# Shaping a minibinder for diaminopimelate epimerase

A proline, set between an aspartate and a serine in a surface loop, marks this site on diaminopimelate epimerase from Actinomycetota. Other loops and a stretch of β-sheet lie alongside, facing a helical binder of 65 residues. All the complexes described here are computer models, and the binding outcomes are predicted from them, not measured.

Target sequence: MRSPFGPCRRSRSGGRSWTGWPRDRAGRTSSGYRGAVSYPILKGHGTENDFVLLPDPDLHLHGELPAERVRALCDRRAGLGGDGVLRVVRARWVEGADPSAEWFMDYRNADGSIAEMCGNGIRVFARYLATEGLVDAAAPVPVATRDGLKTVVFAGGDPEGEISVDMGVPKLLGDTSVSVEEHRWDATGVDMGNPHAVAFVDSLEPAGPVGSLLEEPVFDRELYPSGVNVEFVVPVGPGHVAMRVHERGSGETRSCGTGACAVAVAAALRDGRSPDAGGETVGYDVDLPGGRLHIDWTAEGRIVMTGPAVLVARGESSL

Starting binder: MGELSEEAKEAIKEIGKDPEKQEELLRKQREFVLEARRKGLYKTAAEAIRLTYQYLERAAEAYMQ

In silico complex, binder last:
Amino acid sequence: MRSPFGPCRRSRSGGRSWTGWPRDRAGRTSSGYRGAVSYPILKGHGTENDFVLLPDPDLHLHGELPAERVRALCDRRAGLGGDGVLRVVRARWVEGADPSAEWFMDYRNADGSIAEMCGNGIRVFARYLATEGLVDAAAPVPVATRDGLKTVVFAGGDPEGEISVDMGVPKLLGDTSVSVEEHRWDATGVDMGNPHAVAFVDSLEPAGPVGSLLEEPVFDRELYPSGVNVEFVVPVGPGHVAMRVHERGSGETRSCGTGACAVAVAAALRDGRSPDAGGETVGYDVDLPGGRLHIDWTAEGRIVMTGPAVLVARGESSL
Amino acid sequence: MGELSEEAKEAIKEIGKDPEKQEELLRKQREFVLEARRKGLYKTAAEAIRLTYQYLERAAEAYMQ
């Protein structure tokens, strides 16, 4: 089953299994979800990476949320449509969730698979929490995820402000190359919890050498034995680039949060702008098909991604 | 908890096993950062995030004593 999107920050799934959900919880949580009653839903997106949100604080509404149900919810014709599902759960109900967060983001890819982390999804999740008054946007908000604690910050402490996410520490994987048909580019390998190959090109136009990206670019399988996300980048101006991405298992997407992070790292290195010891953050605006993300590579070596989150609709469903 | 010591991570997990201590941890974490904001001790998102890790280190150290 291919993942319909890949802007998610990857957890190391081999060492962690999310089978620790409370199952068949007594009385107040029904594993045998009794006949269909309506339940709340929302629809939102971060830079056009879209999600079905399922408020379910105490795990009363959706049971185990099996893969088949996630696929049905995300189906763009028969369901609500989305690249994934974000179920909103109190962290205390999730075994192993970081106790320094009140809320757990139960994130699933549209194909029903468990997702590591998604920088676009967590911004949508945080917008929901702030809009509902479940957190105080004036302070940083820790969120429990399958990839550990992620802290978000609202610009100006404003629940409607852009949202910053700690994306962790990039790792340089070395130089490599990628190809589309007869065109070959040097690329910079960057790992953001998932692997990336970043190539600077002359044009992103579908009629140009990068092409339609309907087919997976050729890459070094020895460097990337489990596949790779390939970013194609053009400079726009100082501290500003534009990109397209082919995500492993998904194809071209409109937004990849970890991809934008990898692009900013590669751009900084190309421009001789790596953070210096003692205090200069290096920033890039990154234009994607779905919008713009701002990436800061801090003096401490961490990546902070800032971007919008939009809740487009809310209602009820009995799907 | 990406920047916490392994000892601090374990202390936080132990705190989380007690619902009253977990609620106190969450409340004090928010108070710590809101106070820092009121005093103008951070301006950027990265600084704010670093302060949450500082609080968690302090809480872990206090618990272990």

Each trial makes one replacement in the current lead, initially the starting binder. A replacement is carried forward only where stated.

## Trial 1: methionine in place of Leu56

Q: Leu56, in the binder's third helix, rests against target Ser100. How does methionine fare there?

A: The variant is predicted to bind more weakly. Methionine still meets Ser100, while one hydrogen bond appears elsewhere and another disappears. Its more flexible chain may cost more to hold still.

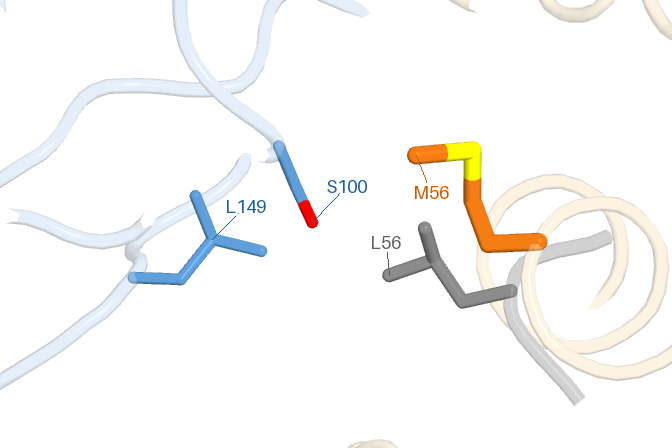
Methionine (orange) in place of Leu56 (gray), with target Ser100 and Leu149 in blue. Throughout, dashed lines are the polar contacts of just the one model drawn; the discussion ignores those that don't recur across predictions.

## Trial 2: serine in place of Leu56

Q: What if serine replaces the same leucine against target Ser100?

A: A loss is predicted. The short serine hardly reaches Ser100. Taken with methionine, this suggests that both leucine's reach and its branched shape matter.

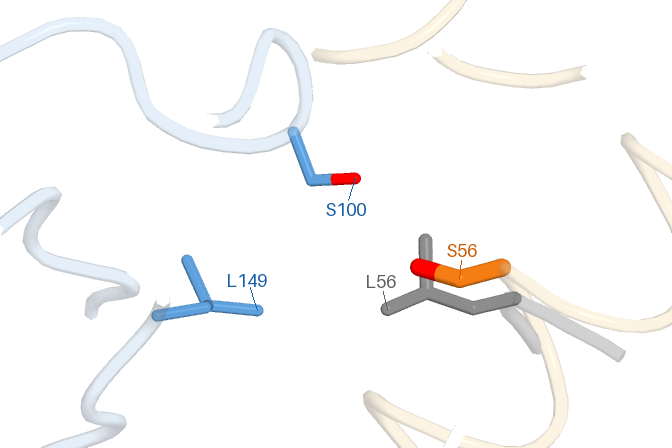
Serine in place of Leu56, with target Ser100 and Leu149.

## Trial 3: tyrosine in place of Arg37

Q: Arg37, in the binder's second helix, touches target Ala138 and hydrogen-bonds to the backbones of Ala138 and Gly156. What does tyrosine do?

A: Predicted binding weakens. Tyrosine only grazes Gly156, so it probably gives too little packing in return for the lost hydrogen bonds.

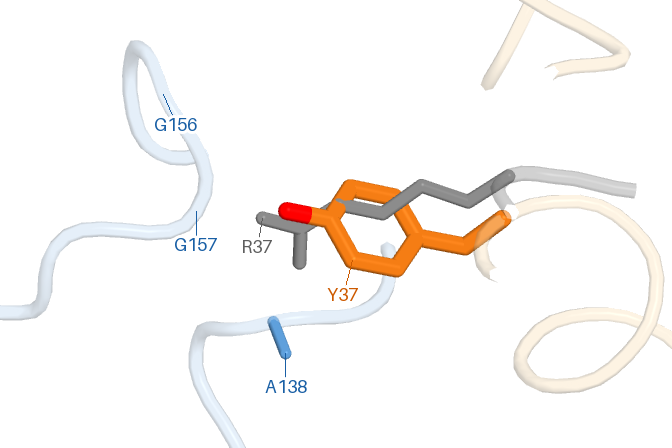
Tyrosine in place of Arg37, with target Ala138, Gly156 and Gly157.

## Trial 4: lysine in place of Ile12

Q: Ile12, in the binder's first helix, lies against target Pro99. What happens with lysine?

A: Predicted binding is about the same. Lysine keeps the proline contact, forms a salt bridge with target Asp98 and hydrogen-bonds to Ser100, while contacts elsewhere come and go. The new polar bonds may merely repay the cost of displacing water.

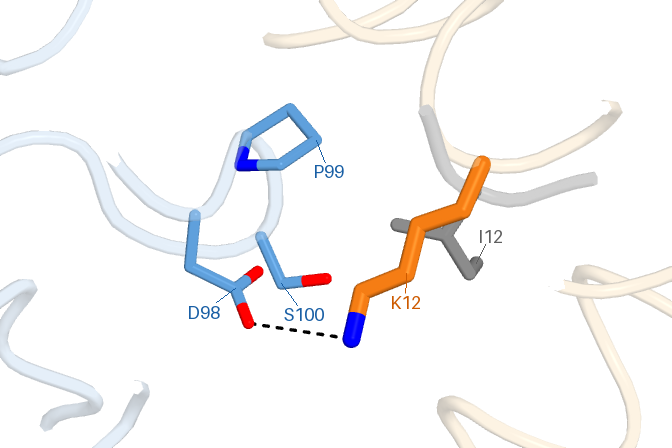
Lysine in place of Ile12, with target Asp98, Pro99 and Ser100.

## Trial 5: serine in place of Ala45

Q: Ala45, in the binder's third helix, sits on target Val153. What does serine's hydroxyl change?

A: It brings a predicted loss, although serine keeps that contact and hydrogen-bonds to target Ser164. Partly burying a hydroxyl beside valine may cost more than the bond returns.

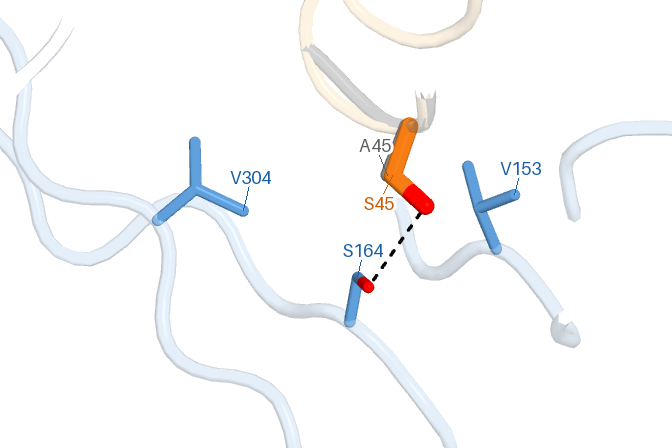
Serine in place of Ala45, with target Val153, Ser164 and Val304.

## Trial 6: isoleucine in place of Arg37

Q: Binder Arg37 bonds to the target backbone at Ala138 and Gly156. How does isoleucine compare?

A: This design is predicted to bind more weakly. Isoleucine settles against target Ala139 instead. Its side chain cannot hydrogen-bond and seems too short to span the two loops.

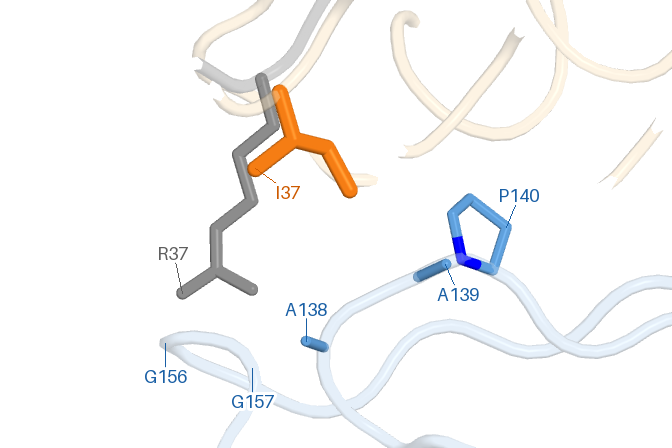
Isoleucine in place of Arg37, with target Ala138, Ala139 and Gly156.

## Trial 7: arginine in place of Gln22

Q: Gln22, in the binder's second helix, touches target Pro99 and hydrogen-bonds to its backbone. What follows with arginine?

A: The variant is predicted to bind more tightly and becomes the current lead. Arginine lies against target Arg92 and Pro99 and hydrogen-bonds to the backbone of Ala101. Its greater length probably lets it cover more of the surface.

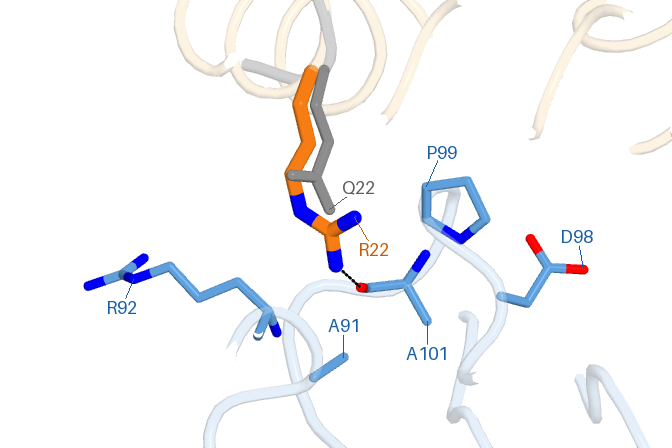
Arginine in place of Gln22, with target Arg92, Pro99 and Ala101.

## Trial 8: phenylalanine in place of Ala48

Q: Ala48, in the binder's third helix, just brushes target Pro140 and Val153. What is the effect of phenylalanine?

A: The predicted loss is large. The ring contacts target Ala138, Ala139, Pro140 and Val153, but more contact need not mean a better fit. Its bulk may wedge the surfaces apart.

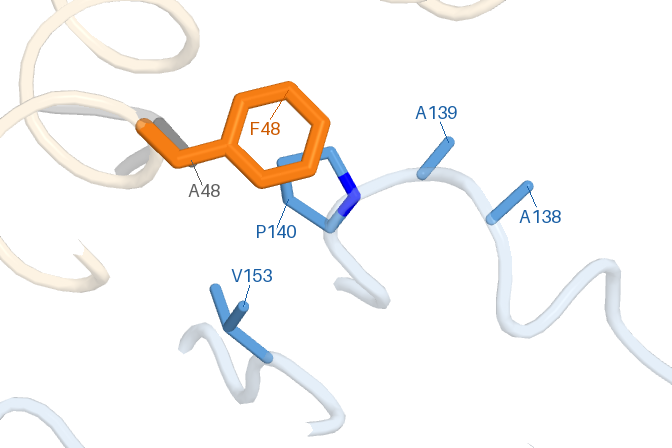
Phenylalanine in place of Ala48, with target Ala138, Ala139, Pro140 and Val153.

## Trial 9: leucine in place of Val33

Q: Val33, in the binder's second helix, rests on target Pro140. What does leucine do there?

A: It gives a large predicted gain and joins Arg22 in the current lead. Leucine still meets Pro140, which binder Tyr42 now touches too. Binder Thr52 shifts from that proline to target Thr151, and Arg22 loses its hydrogen bond to Ala101. The extra carbon plausibly lets the surrounding side chains settle more snugly.

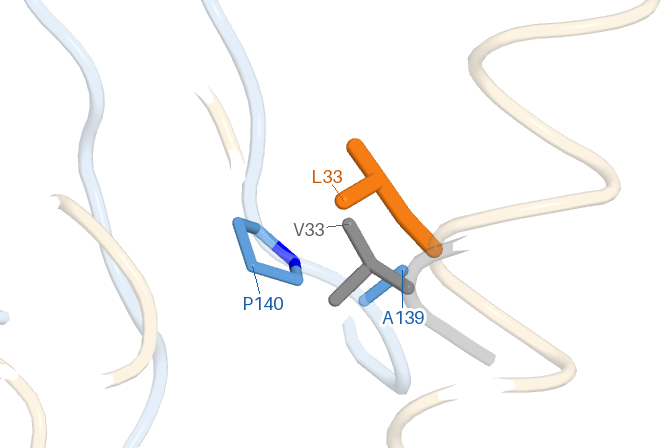
Leucine in place of Val33, with target Ala139 and Pro140.

## Trial 10: phenylalanine in place of Arg37

Q: Binder Arg37 now touches target Ala138 and bonds to the Gly156 backbone. How does phenylalanine fare?

A: The prediction hardly moves. The ring lies across target Ala138, Gly156 and Gly157, perhaps making up for the hydrogen bond by spanning both loops. Tyrosine and isoleucine do not span them, though their trials use an earlier lead.

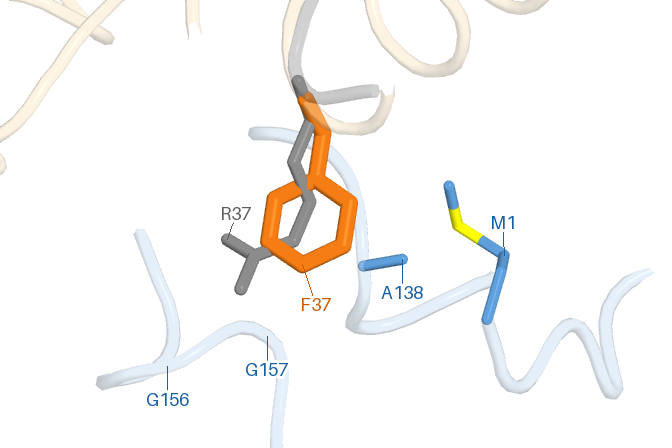
Phenylalanine in place of Arg37, with target Ala138, Gly156 and Gly157.

## Trial 11: tryptophan in place of Arg22

Q: Binder Arg22 leans on target Arg92 and Pro99. What if tryptophan takes over?

A: Weaker binding is predicted. Tryptophan keeps both contacts and hydrogen-bonds to the Pro99 backbone. Elsewhere, binder Leu26 leaves target Ser100, and binder Tyr53 meets target Thr151. These contacts do not clearly explain the loss.

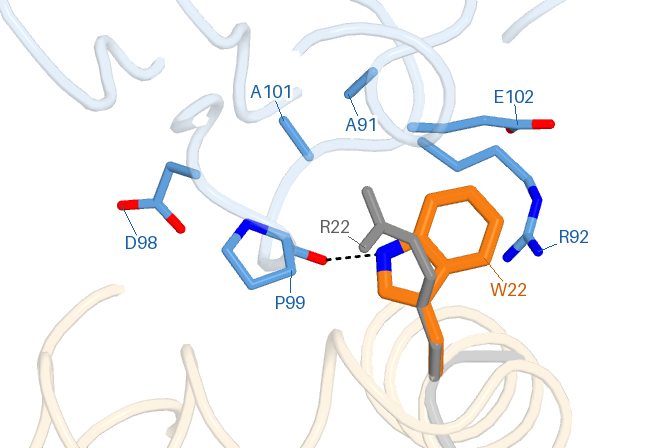
Tryptophan in place of Arg22, with target Arg92 and Pro99.

## Trial 12: leucine in place of Ala48

Q: In the current lead, Ala48 sits against target Val153. What happens with leucine?

A: The design is predicted to bind far more weakly. Leucine contacts target Pro140 and Val153, while binder Tyr42 loses the proline and binder Arg37 moves its hydrogen bond from Gly156 to Phe154 on the target backbone. As with phenylalanine, crowding is the likely cause.

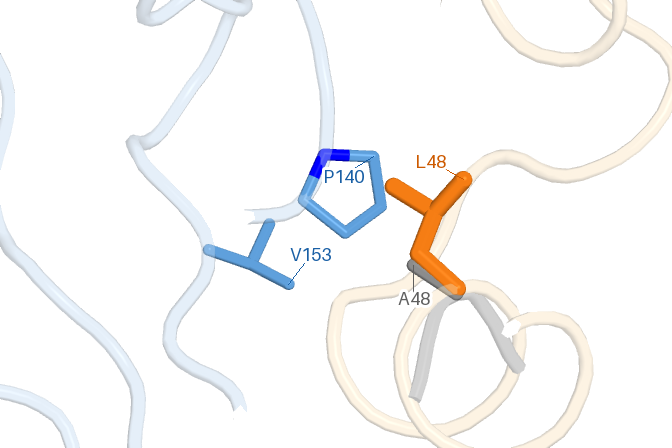
Leucine in place of Ala48, with target Pro140 and Val153.

## Trial 13: isoleucine in place of Arg50

Q: Arg50, in the binder's third helix, forms a salt bridge with target Glu300. How does isoleucine compare?

A: Predicted binding is essentially unchanged. Isoleucine rests against Glu300 without pairing charges, suggesting that the salt bridge offers little beyond simple contact.

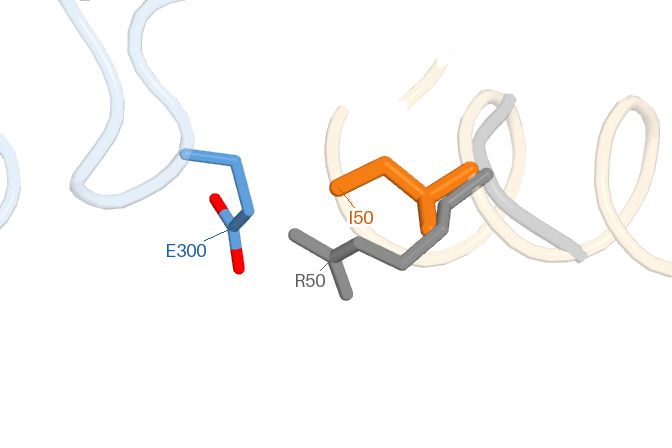
Isoleucine in place of Arg50, with target Glu300.

## Trial 14: proline in place of Ala45

Q: Binder Ala45 touches target Val153. What does proline change?

A: The two designs come out about level in the prediction. Proline contacts target Val153 and Ser164. It is often tolerated near the start of a helix, and unlike serine it has no hydroxyl to bury, which may explain the result.

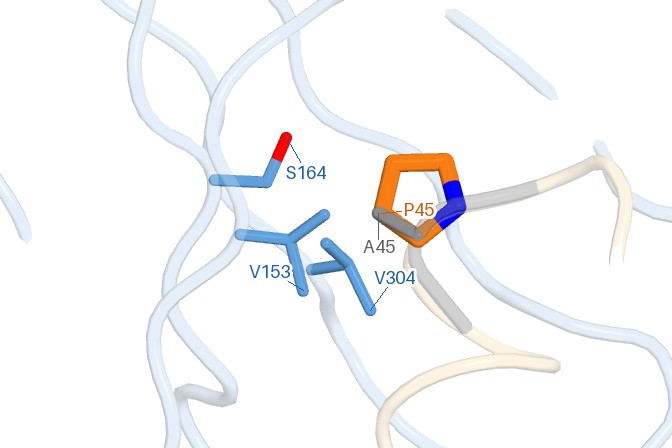
Proline in place of Ala45, with target Val153, Ser164 and Val304.

## Trial 15: lysine in place of Ile12

Q: Binder Ile12 still lies against target Pro99. How does lysine fare with Arg22 and Leu33 in the binder?

A: This time there is a predicted loss. Lysine again engages target Asp98, Pro99 and Ser100. Binder Met1 and Gln29 gain contacts, but Leu33 parts from target Pro140. Losing that packing may outweigh the new bonds.

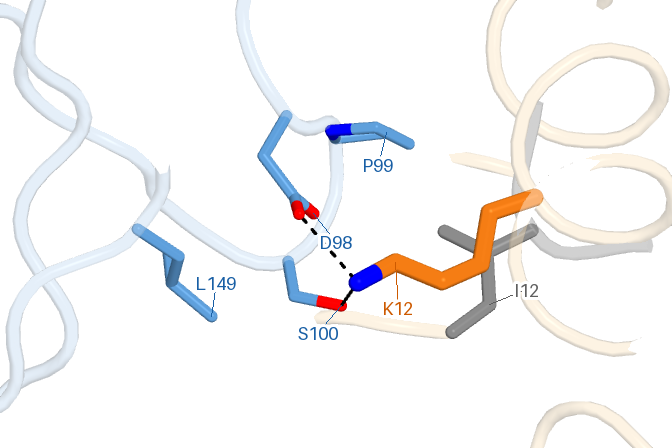
Lysine in place of Ile12, with target Asp98, Pro99, Ser100 and Leu149.

## The final design: arginine in place of Gln22, leucine in place of Val33

The best design carries these two replacements. It is predicted to bind far more tightly than the start, and its interface is modelled with confidence.

Final sequence: MGELSEEAKEAIKEIGKDPEKREELLRKQREFLLEARRKGLYKTAAEAIRLTYQYLERAAEAYMQ

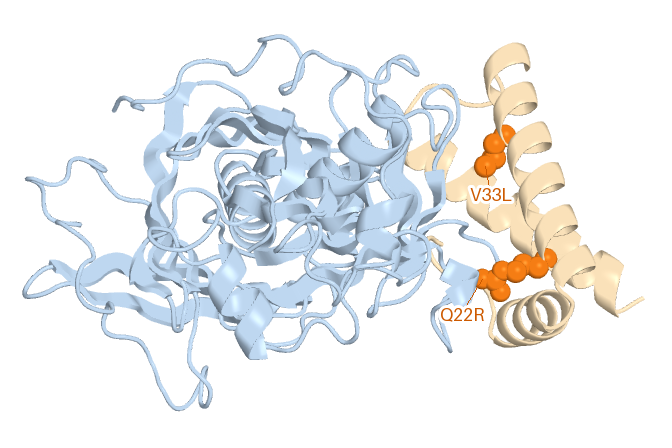
The final complex, with the target pale blue, the binder pale orange, and binder Arg22 and Leu33 as orange spheres.

## What this target wants from a binder

The predictions favor closely fitted nonpolar packing around target Pro140, supplied by binder Leu33 and Tyr42, with Leu34 on the neighboring alanines. At the target's Pro99 loop, they favor arginine at binder position 22 and leucine at 56, supported by Ile12, Leu25, Leu26 and Gln29.

Binder Ile49, Thr52 and Tyr53 cover the target's sheet. Facing target Val153, the models prefer compact, nonpolar binder residues: alanine or proline at 45 and alanine at 48. Binder position 37 appears to need a side chain spanning target Ala138 and Gly156, as arginine and phenylalanine do, while 50 can do without its charge.

Above all, the predictions disfavor bulk at binder position 48. They also discourage serine at 45 and show no benefit from adding a salt bridge at 12.